Side-chain preferences of a helical minibinder against a Chitinophaga SMI1/KNR4 protein

The surface covered by the binder ran from a helical region of the target, across glycine-rich loops, to neighbouring strands, and mixed aromatic rings with charged groups and exposed backbone. It belonged to a Chitinophaga protein of the SMI1/KNR4 (SUKH-1) family. All structures and outcomes described here were model predictions, and none was checked by experiment.

Target sequence: MNDLLKKLVSGLDQNPPLTEEQFHTILRDIPVNFPSDYLAYMKEFNGGEGVIGENGRYVRFWPFQELLEANEDYAVDKFAPGLFFIGSDGGDTAIGLKKEEGFFIEVPFIGMSDEEAVERGGTFTDLLIFLSR

Starting binder, 80 residues: MREREERREERRRLRRIMRERRGRANFAMQRPGRSNEEQMEKFLRSMKKVLEMADDEGDRKEMEKMIERFEKFIERRRRQ

Modelled complex:
Amino acid sequence: MNDLLKKLVSGLDQNPPLTEEQFHTILRDIPVNFPSDYLAYMKEFNGGEGVIGENGRYVRFWPFQELLEANEDYAVDKFAPGLFFIGSDGGDTAIGLKKEEGFFIEVPFIGMSDEEAVERGGTFTDLLIFLSR
Amino acid sequence: MREREERREERRRLRRIMRERRGRANFAMQRPGRSNEEQMEKFLRSMKKVLEMADDEGDRKEMEKMIERFEKFIERRRRQ
Repeated sequence: MNDLLKKLVSGLDQNPPLTEEQFHTILRDIPVNFPSDYLAYMKEFNGGEGVIGENGRYVRFWPFQELLEANEDYAVDKFAPGLFFIGSDGGDTAIGLKKEEGFFIEVPFIGMSDEEAVERGGTFTDLLIFLSR
Repeated sequence: MREREERREERRRLRRIMRERRGRANFAMQRPGRSNEEQMEKFLRSMKKVLEMADDEGDRKEMEKMIERFEKFIERRRRQ
């Protein structure tokens, strides 16, 4: 995990990490080309929650083992089939990726669609830089 | 039949949203120095918006309780 990424997530509460076997078993079932720095973050900290940046923006990145259930609960495949959610701002906005491209996006939970998604970065580090501002 | 299933799907989605809002509220109340007042007020408004969308009385009562707890938390923080 690179030094800038470590700094950006240093204020987040972490989750217990999965074993390597558990992580890879789950990864095989997720149809997303995850950026490598997101996978590194998830392997070490398994998501987290807290405030990023000086403006007090709350984020929650769901534990890796919760991702498939969360996407099922939100019916993401039905309403935004090109997207996969990985967390939220704790409010109205989902944080996710475009499945094929691996670009990070934000989209409303209510009224979600592929077309409503707004790109936020091609790496997890870029997403975190955006969220920190 | 289809209408009934669509309402159940919407209710499941709203319950997940409410669970996320409760989690964030609990985070802020347990770690009072982590969130600024502007973000907490914006979040309070977002919880009230979700309450307006809920049609199940049990779900509504749960959300009302969390909103009340969070309002008291914000009020206490302002006095300090």

The binder's first helix made most of the contacts. Its R13, R16 and I17 lay against the target's Y74, its E20 met R60, W62 and S88, and its R24 and F27 rested on Y58. The following loop and second helix added peripheral contacts. Each variant carried a pair of binder edits and was compared with the template, the best design up to that point.

The variant with E20G and M53A scored far below the template and could not be placed reliably on the target. Binder E20 had formed a salt bridge with the target's R60 and hydrogen bonds with W62 and S88, while M53, in the second helix, had covered target I110. Both edits removed these contacting groups, and glycine may also have loosened the first helix.

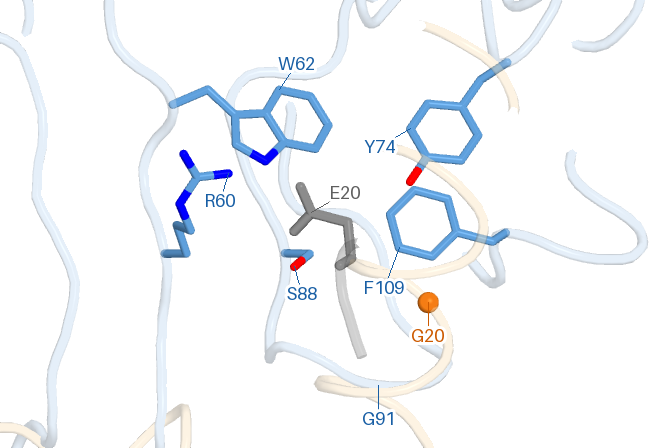
E20G overlaid on the template's pose near target R60, W62 and S88, with the old side chain gray, the new one orange and target residues blue. Each close-up shows one of several predicted models, with close polar atoms joined by dashes; the discussion ignores those that don't recur across predictions.

R13N with S35R ranked lower than the template. The asparagine still lay against target Y74, and the new loop arginine only grazed V51. Binder I17 gained contact with target F109 as binder Q39 left G56. These small shifts offered no clear explanation.

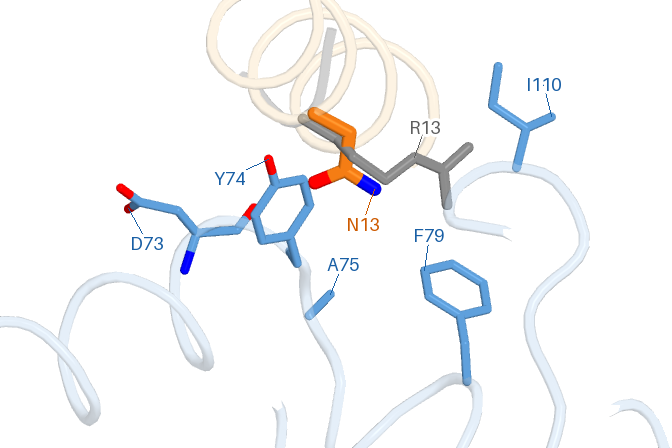
R13N beside target D73, Y74 and A75.

For E9Y with E20V, the predicted effect was strongly negative, and the binding mode became uncertain. The edits removed the first helix's salt bridges to target K78 and R60. Valine could neither pair with a charge nor accept the hydrogen bonds made by glutamate, a likely contributor to the decline.

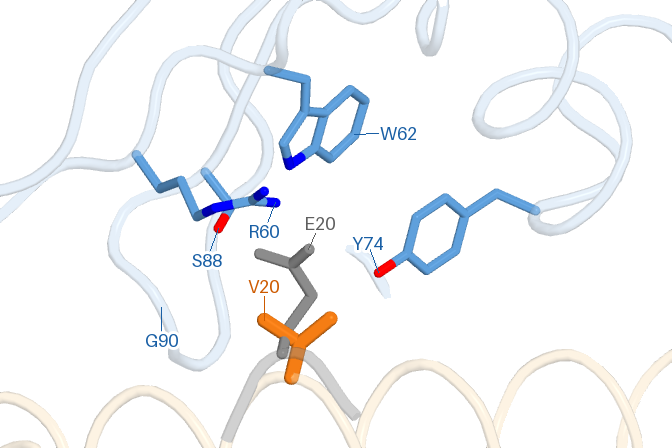
E20V near target R60, W62 and S88.

R13A with R24K scored above the template and replaced it. Alanine kept the contact with target Y74, showing that a methyl group could reach the ring. Lysine, like arginine, lay along target Y58 and G90 and hydrogen-bonded to the D89 backbone. Binder Q39 lost target G56, but the contacts otherwise persisted and did not account for the gain.

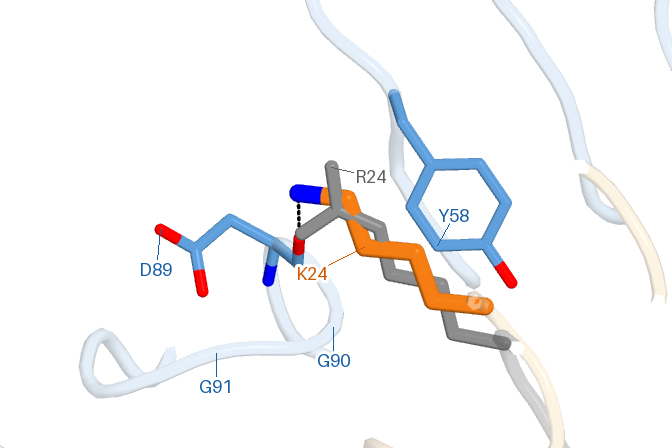
R24K beside target Y58, D89 and G90.

A13Y with R16M was expected to reduce affinity sharply. The tyrosine reached beyond target Y74 to F109 and I110, hydrogen-bonding to their backbone, while methionine retained the packing at position 16 but lost its salt bridge to D73. Binder R12 also lost its bridge to D73, and K24 its bond to D89. Accommodating the ring may have displaced the helix, offsetting the new contacts.

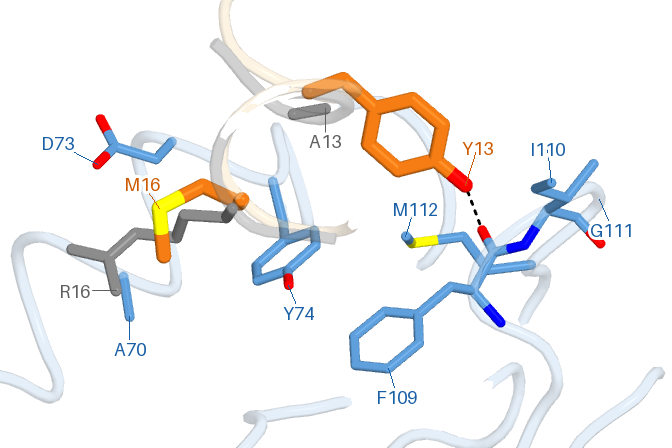
A13Y and R16M among target D73, Y74, F109 and I110.

I17L with K65E ranked higher and became the template. Leucine kept target Y74 and I110 and added F109, suggesting a better fit to this hydrophobic patch. Binder E20 settled against target S88 and G90, and binder S46 gained a hydrogen bond to D92. Position 65, in the third helix, had no persistent target contact, although an indirect contribution remained possible.

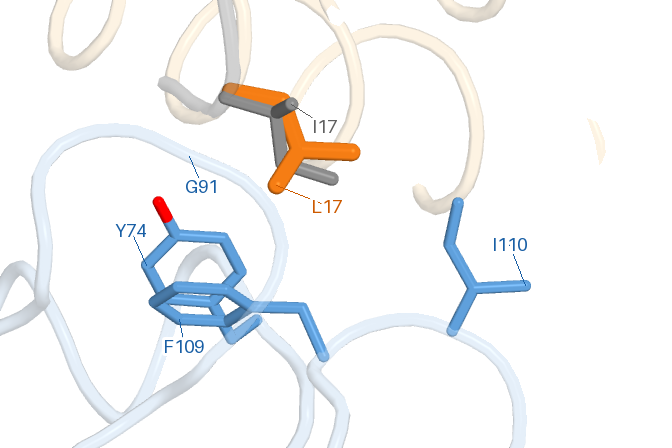
I17L against target Y74, F109 and I110.

E9S with F43Y scored level with the template, which was retained. Serine gave up the salt bridge to target K78, and the second-helix ring at position 43 merely exchanged a marginal contact with G90 for others with G56 and Y58. The bond from binder S46 to target D92 also disappeared. Neither lost interaction seemed essential.

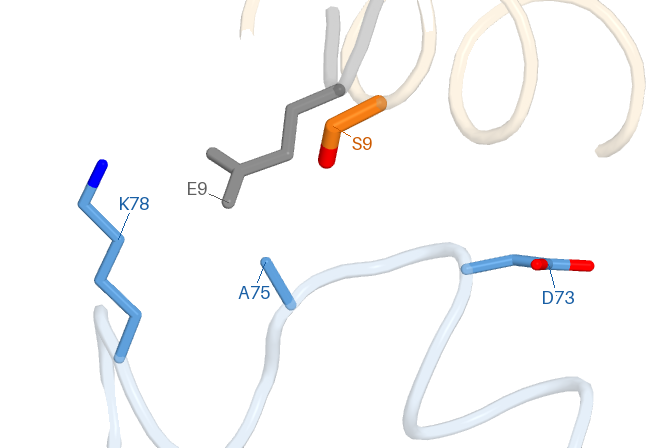
E9S near target D73, A75 and K78.

The predicted effect of A13K with R16N was neutral, so neither was kept. Lysine still lay on target Y74, while asparagine replaced the salt bridge to D73 with a hydrogen bond and bonded to Y74 through its backbone. Position 13 evidently had room for a flexible chain, and position 16 could manage without a charge.

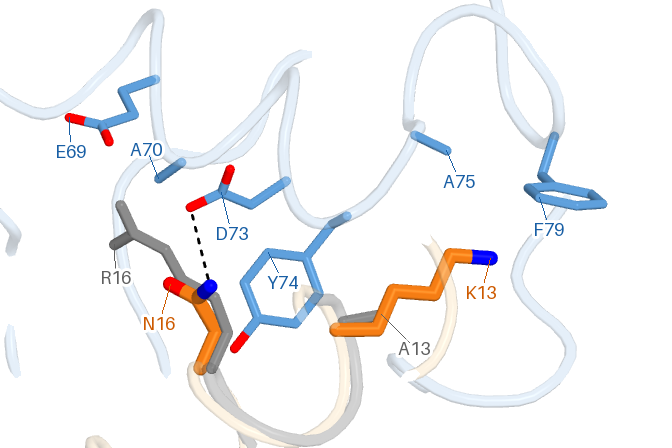
A13K and R16N beside target A70, D73 and Y74.

E20R with K49N ranked far lower, and no dependable complex emerged. Arginine would have put a positive charge opposite target R60, where glutamate had complemented it. Asparagine also removed the salt bridge from binder K49, in the second helix, to target D92, so repulsion was only one possible cause.

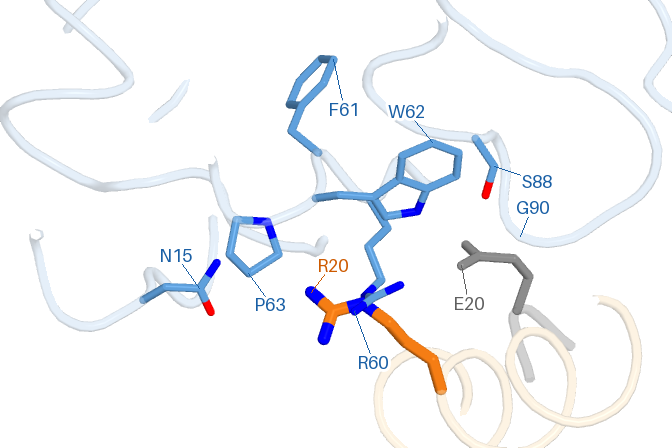
E20R overlaid on the template's pose near target R60, W62 and S88.

R12L with R21H was expected to reduce affinity. Both first-helix positions kept their packing, on target D73 and G91 respectively. However, leucine lost the salt bridge to D73, and histidine lost both the bridge to D92 and the hydrogen bond to the G91 backbone. Being shorter and largely uncharged, histidine was probably a poor partner for this acidic loop.

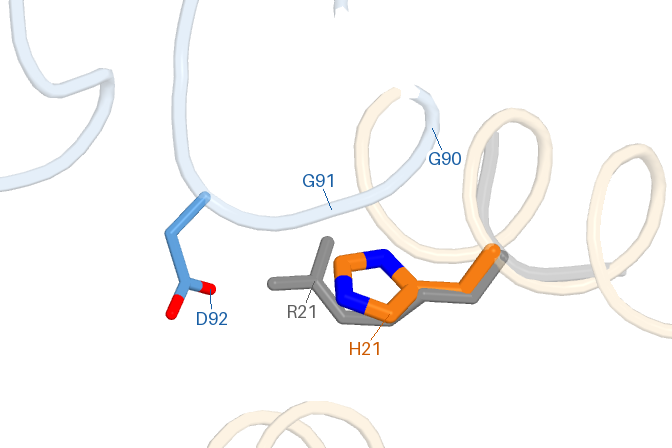
R21H beside target G90, G91 and D92.

E20Q with K49R ranked alongside the template and was not adopted. Arginine preserved the salt bridge to target D92. Glutamine left R60, W62 and S88, instead hydrogen-bonding to target Y74 and lying against G90 and F109. An amide of glutamate's length could apparently find compensating contacts in this setting.

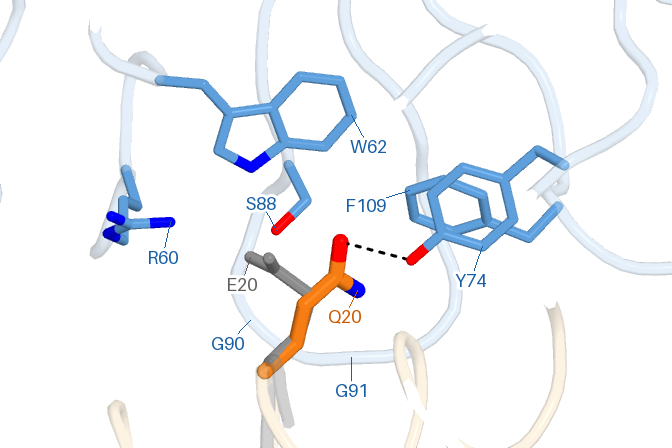
E20Q among target R60, W62, Y74 and F109.

A large negative effect was predicted for R12K with E20K, which left the binder's placement unresolved. Lysine at position 12 conserved the charge that had faced target D73, whereas at position 20 it reversed the charge facing R60. The reversal was the likelier cause, consistent with the E20R variant.

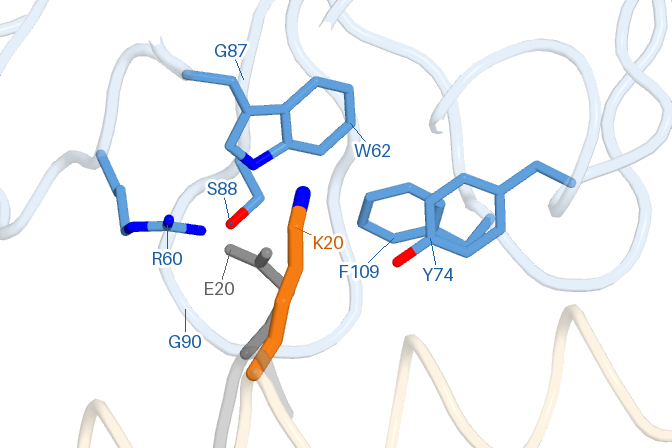
E20K overlaid on the template's pose near target R60, W62 and S88.

E20Q with F27L scored far below the template, with no well-defined docking. Leucine removed the aromatic ring that had covered target G50 and Y58 at the end of the first helix. Because E20Q had been tolerated alongside K49R, the ring seemed important, at least once the salt bridge to target R60 was gone.

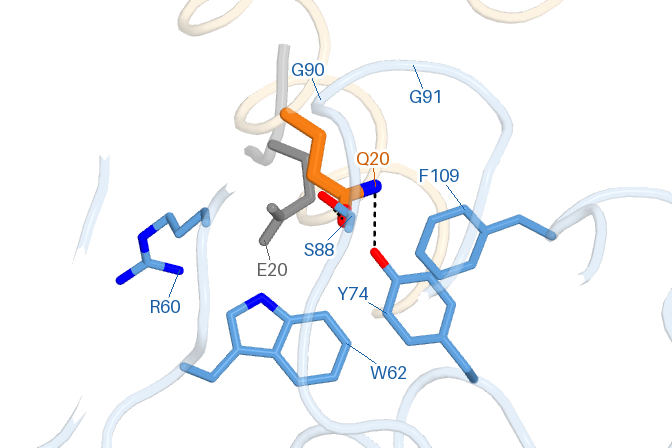
E20Q near target R60, W62 and Y74.

L17F with S46D was expected to reduce affinity substantially. Phenylalanine touched the same target residues as leucine, Y74, F109 and I110, but binder E20 withdrew from S88 and G90, suggesting crowding. Aspartate meanwhile replaced a hydrogen bond to target D92 with a nearby like charge. Either change could have been responsible.

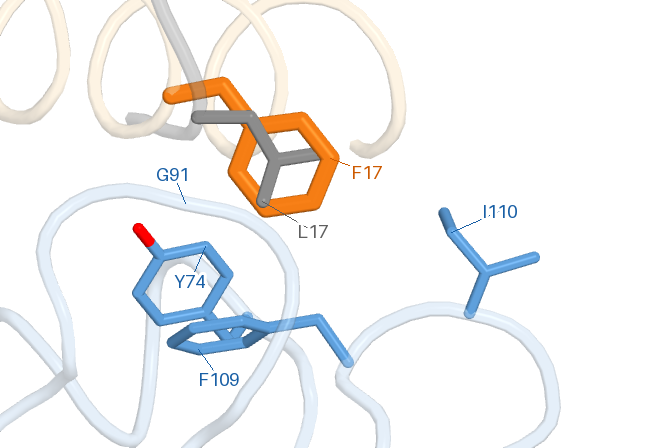
L17F against target Y74, F109 and I110.

R16G with F27W left the ranking essentially unchanged, and the template stood. Glycine lost the side-chain contacts with target A70, D73 and Y74, although binder R19 took up a salt bridge to D73. Tryptophan spread beyond target G50 and Y58 to E49 and V51. Its wider coverage may have balanced the losses, which included the hydrogen bonds of binder K24 and S46.

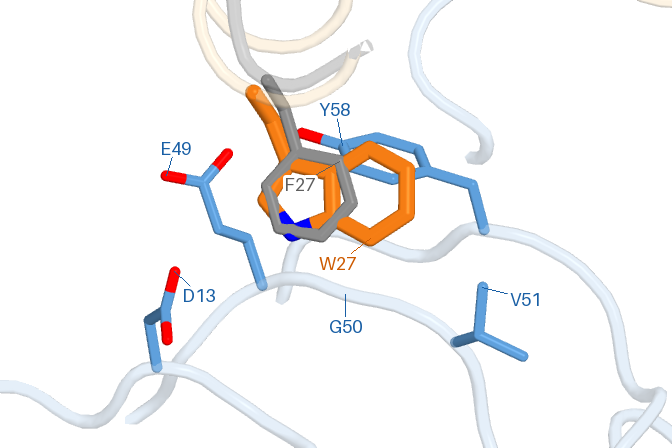
F27W over target E49, G50, V51 and Y58.

K24W with S46N ranked much lower. Tryptophan still rested on target Y58 and G90 but did not bond to the D89 backbone, and asparagine only brushed D92. Binder L17 lost target I110, and binder E20 lost G90. The rigid ring may have kept the helix from seating against the loop, where slender basic chains had fitted.

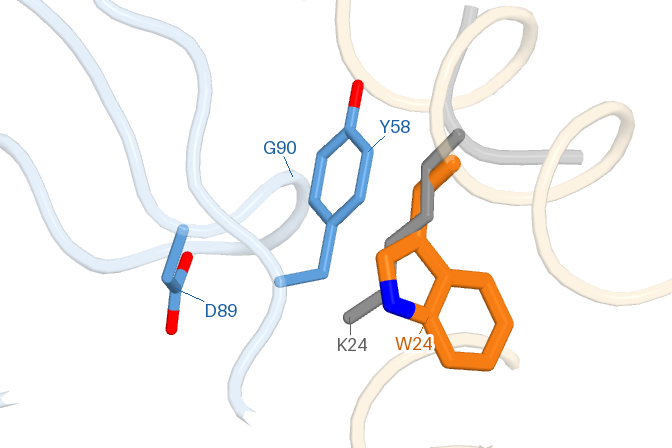
K24W beside target Y58, D89 and G90.

No appreciable change in affinity was expected from E9V with R12E, and both were set aside. Valine abandoned the salt bridge to target K78, and glutamate turned an attraction to D73 into a like-charge encounter. This tolerance suggested that charge mattered little at this end of the helix, and pointed to R21H as the likelier liability in the R12L variant.

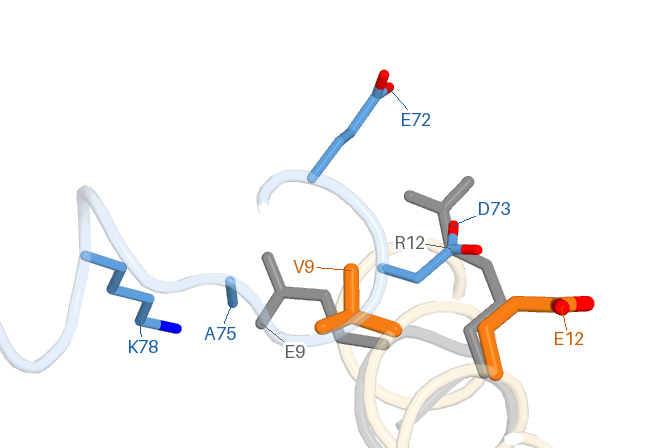
E9V and R12E near target D73, A75 and K78.

With E20S and K49R, the predicted effect was strongly negative, and the model found no reliable arrangement of the chains. The same K49R edit had accompanied E20Q without penalty, which implicated the serine. It was probably too short to reach either glutamate's partners, target R60 and W62, or the alternatives found by glutamine.

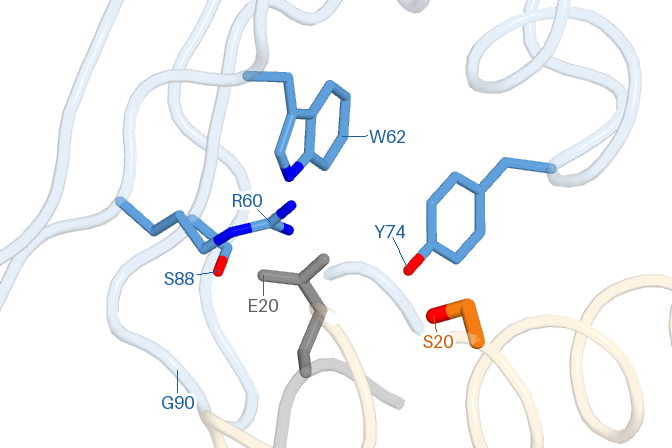
E20S overlaid on the template's pose near target R60, W62 and S88.

G23R with S35F was expected to enhance affinity, and both edits were carried forward. Glycine had scarcely reached the target, whereas arginine formed a salt bridge with its E49 and lay against R60 despite their shared charge. In the binder's loop, phenylalanine covered target V51 and Y58, where serine had made no lasting contact. Together these additions apparently outweighed the loss of hydrogen bonds from binder E20 to target S88 and from binder S46 to D92.

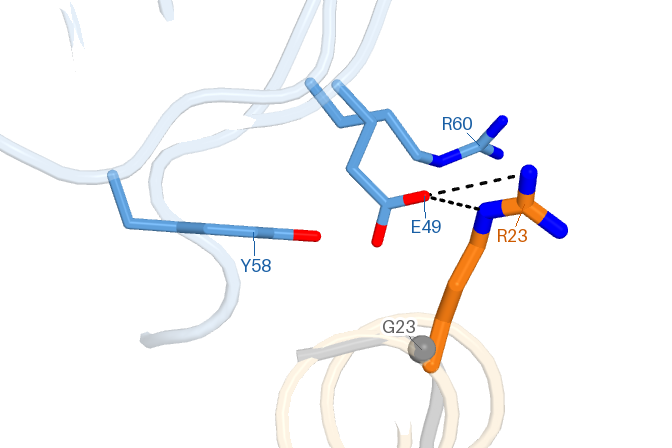
G23R beside target E49, Y58 and R60.

This variant was the best overall. It combined R13A, I17L, G23R, R24K, S35F and K65E, ranked far higher than the starting design and had a confidently predicted interface.

Final binder: MREREERREERRALRRLMRERRRKANFAMQRPGRFNEEQMEKFLRSMKKVLEMADDEGDRKEMEEMIERFEKFIERRRRQ

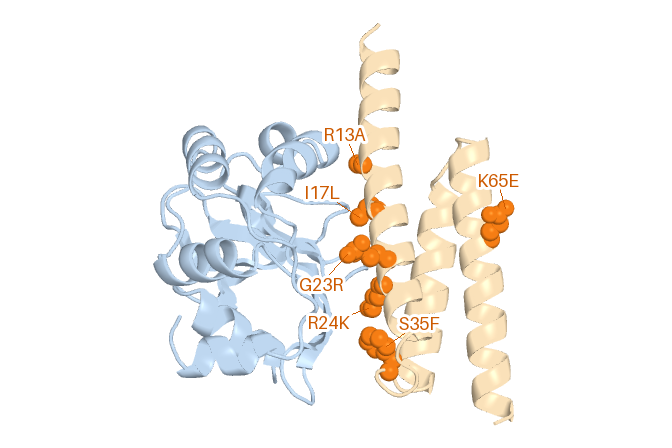
The final complex, with the target pale blue, the binder pale orange and side chains that differ from the start as orange spheres.

Taken together, the predictions favored a helix with glutamate at binder position 20, facing target R60 and W62. Glutamine there was tolerated in only one pairing, and every variant with a short or positive replacement fell sharply. Around it, they favored leucine at position 17 against target Y74, F109 and I110, alanine or lysine at 13, and long basic chains at 21 and 24 for the backbone of the target's D89–G91 loop. Over the target's strands, they favored aromatic rings at binder positions 27 and 35, covering V51 and Y58, with arginine at 23 reaching E49. Binder positions 9, 12 and 16 were comparatively permissive.

The predictions argued against bulky rings at binder positions 13, 17 and 24, histidine at 21, leucine at 27 and an acid at 46 beside target D92, although paired edits left individual contributions uncertain. Overall, they favored keeping the central charge pair and the close fit of the helix, while adding coverage along the neighbouring strands.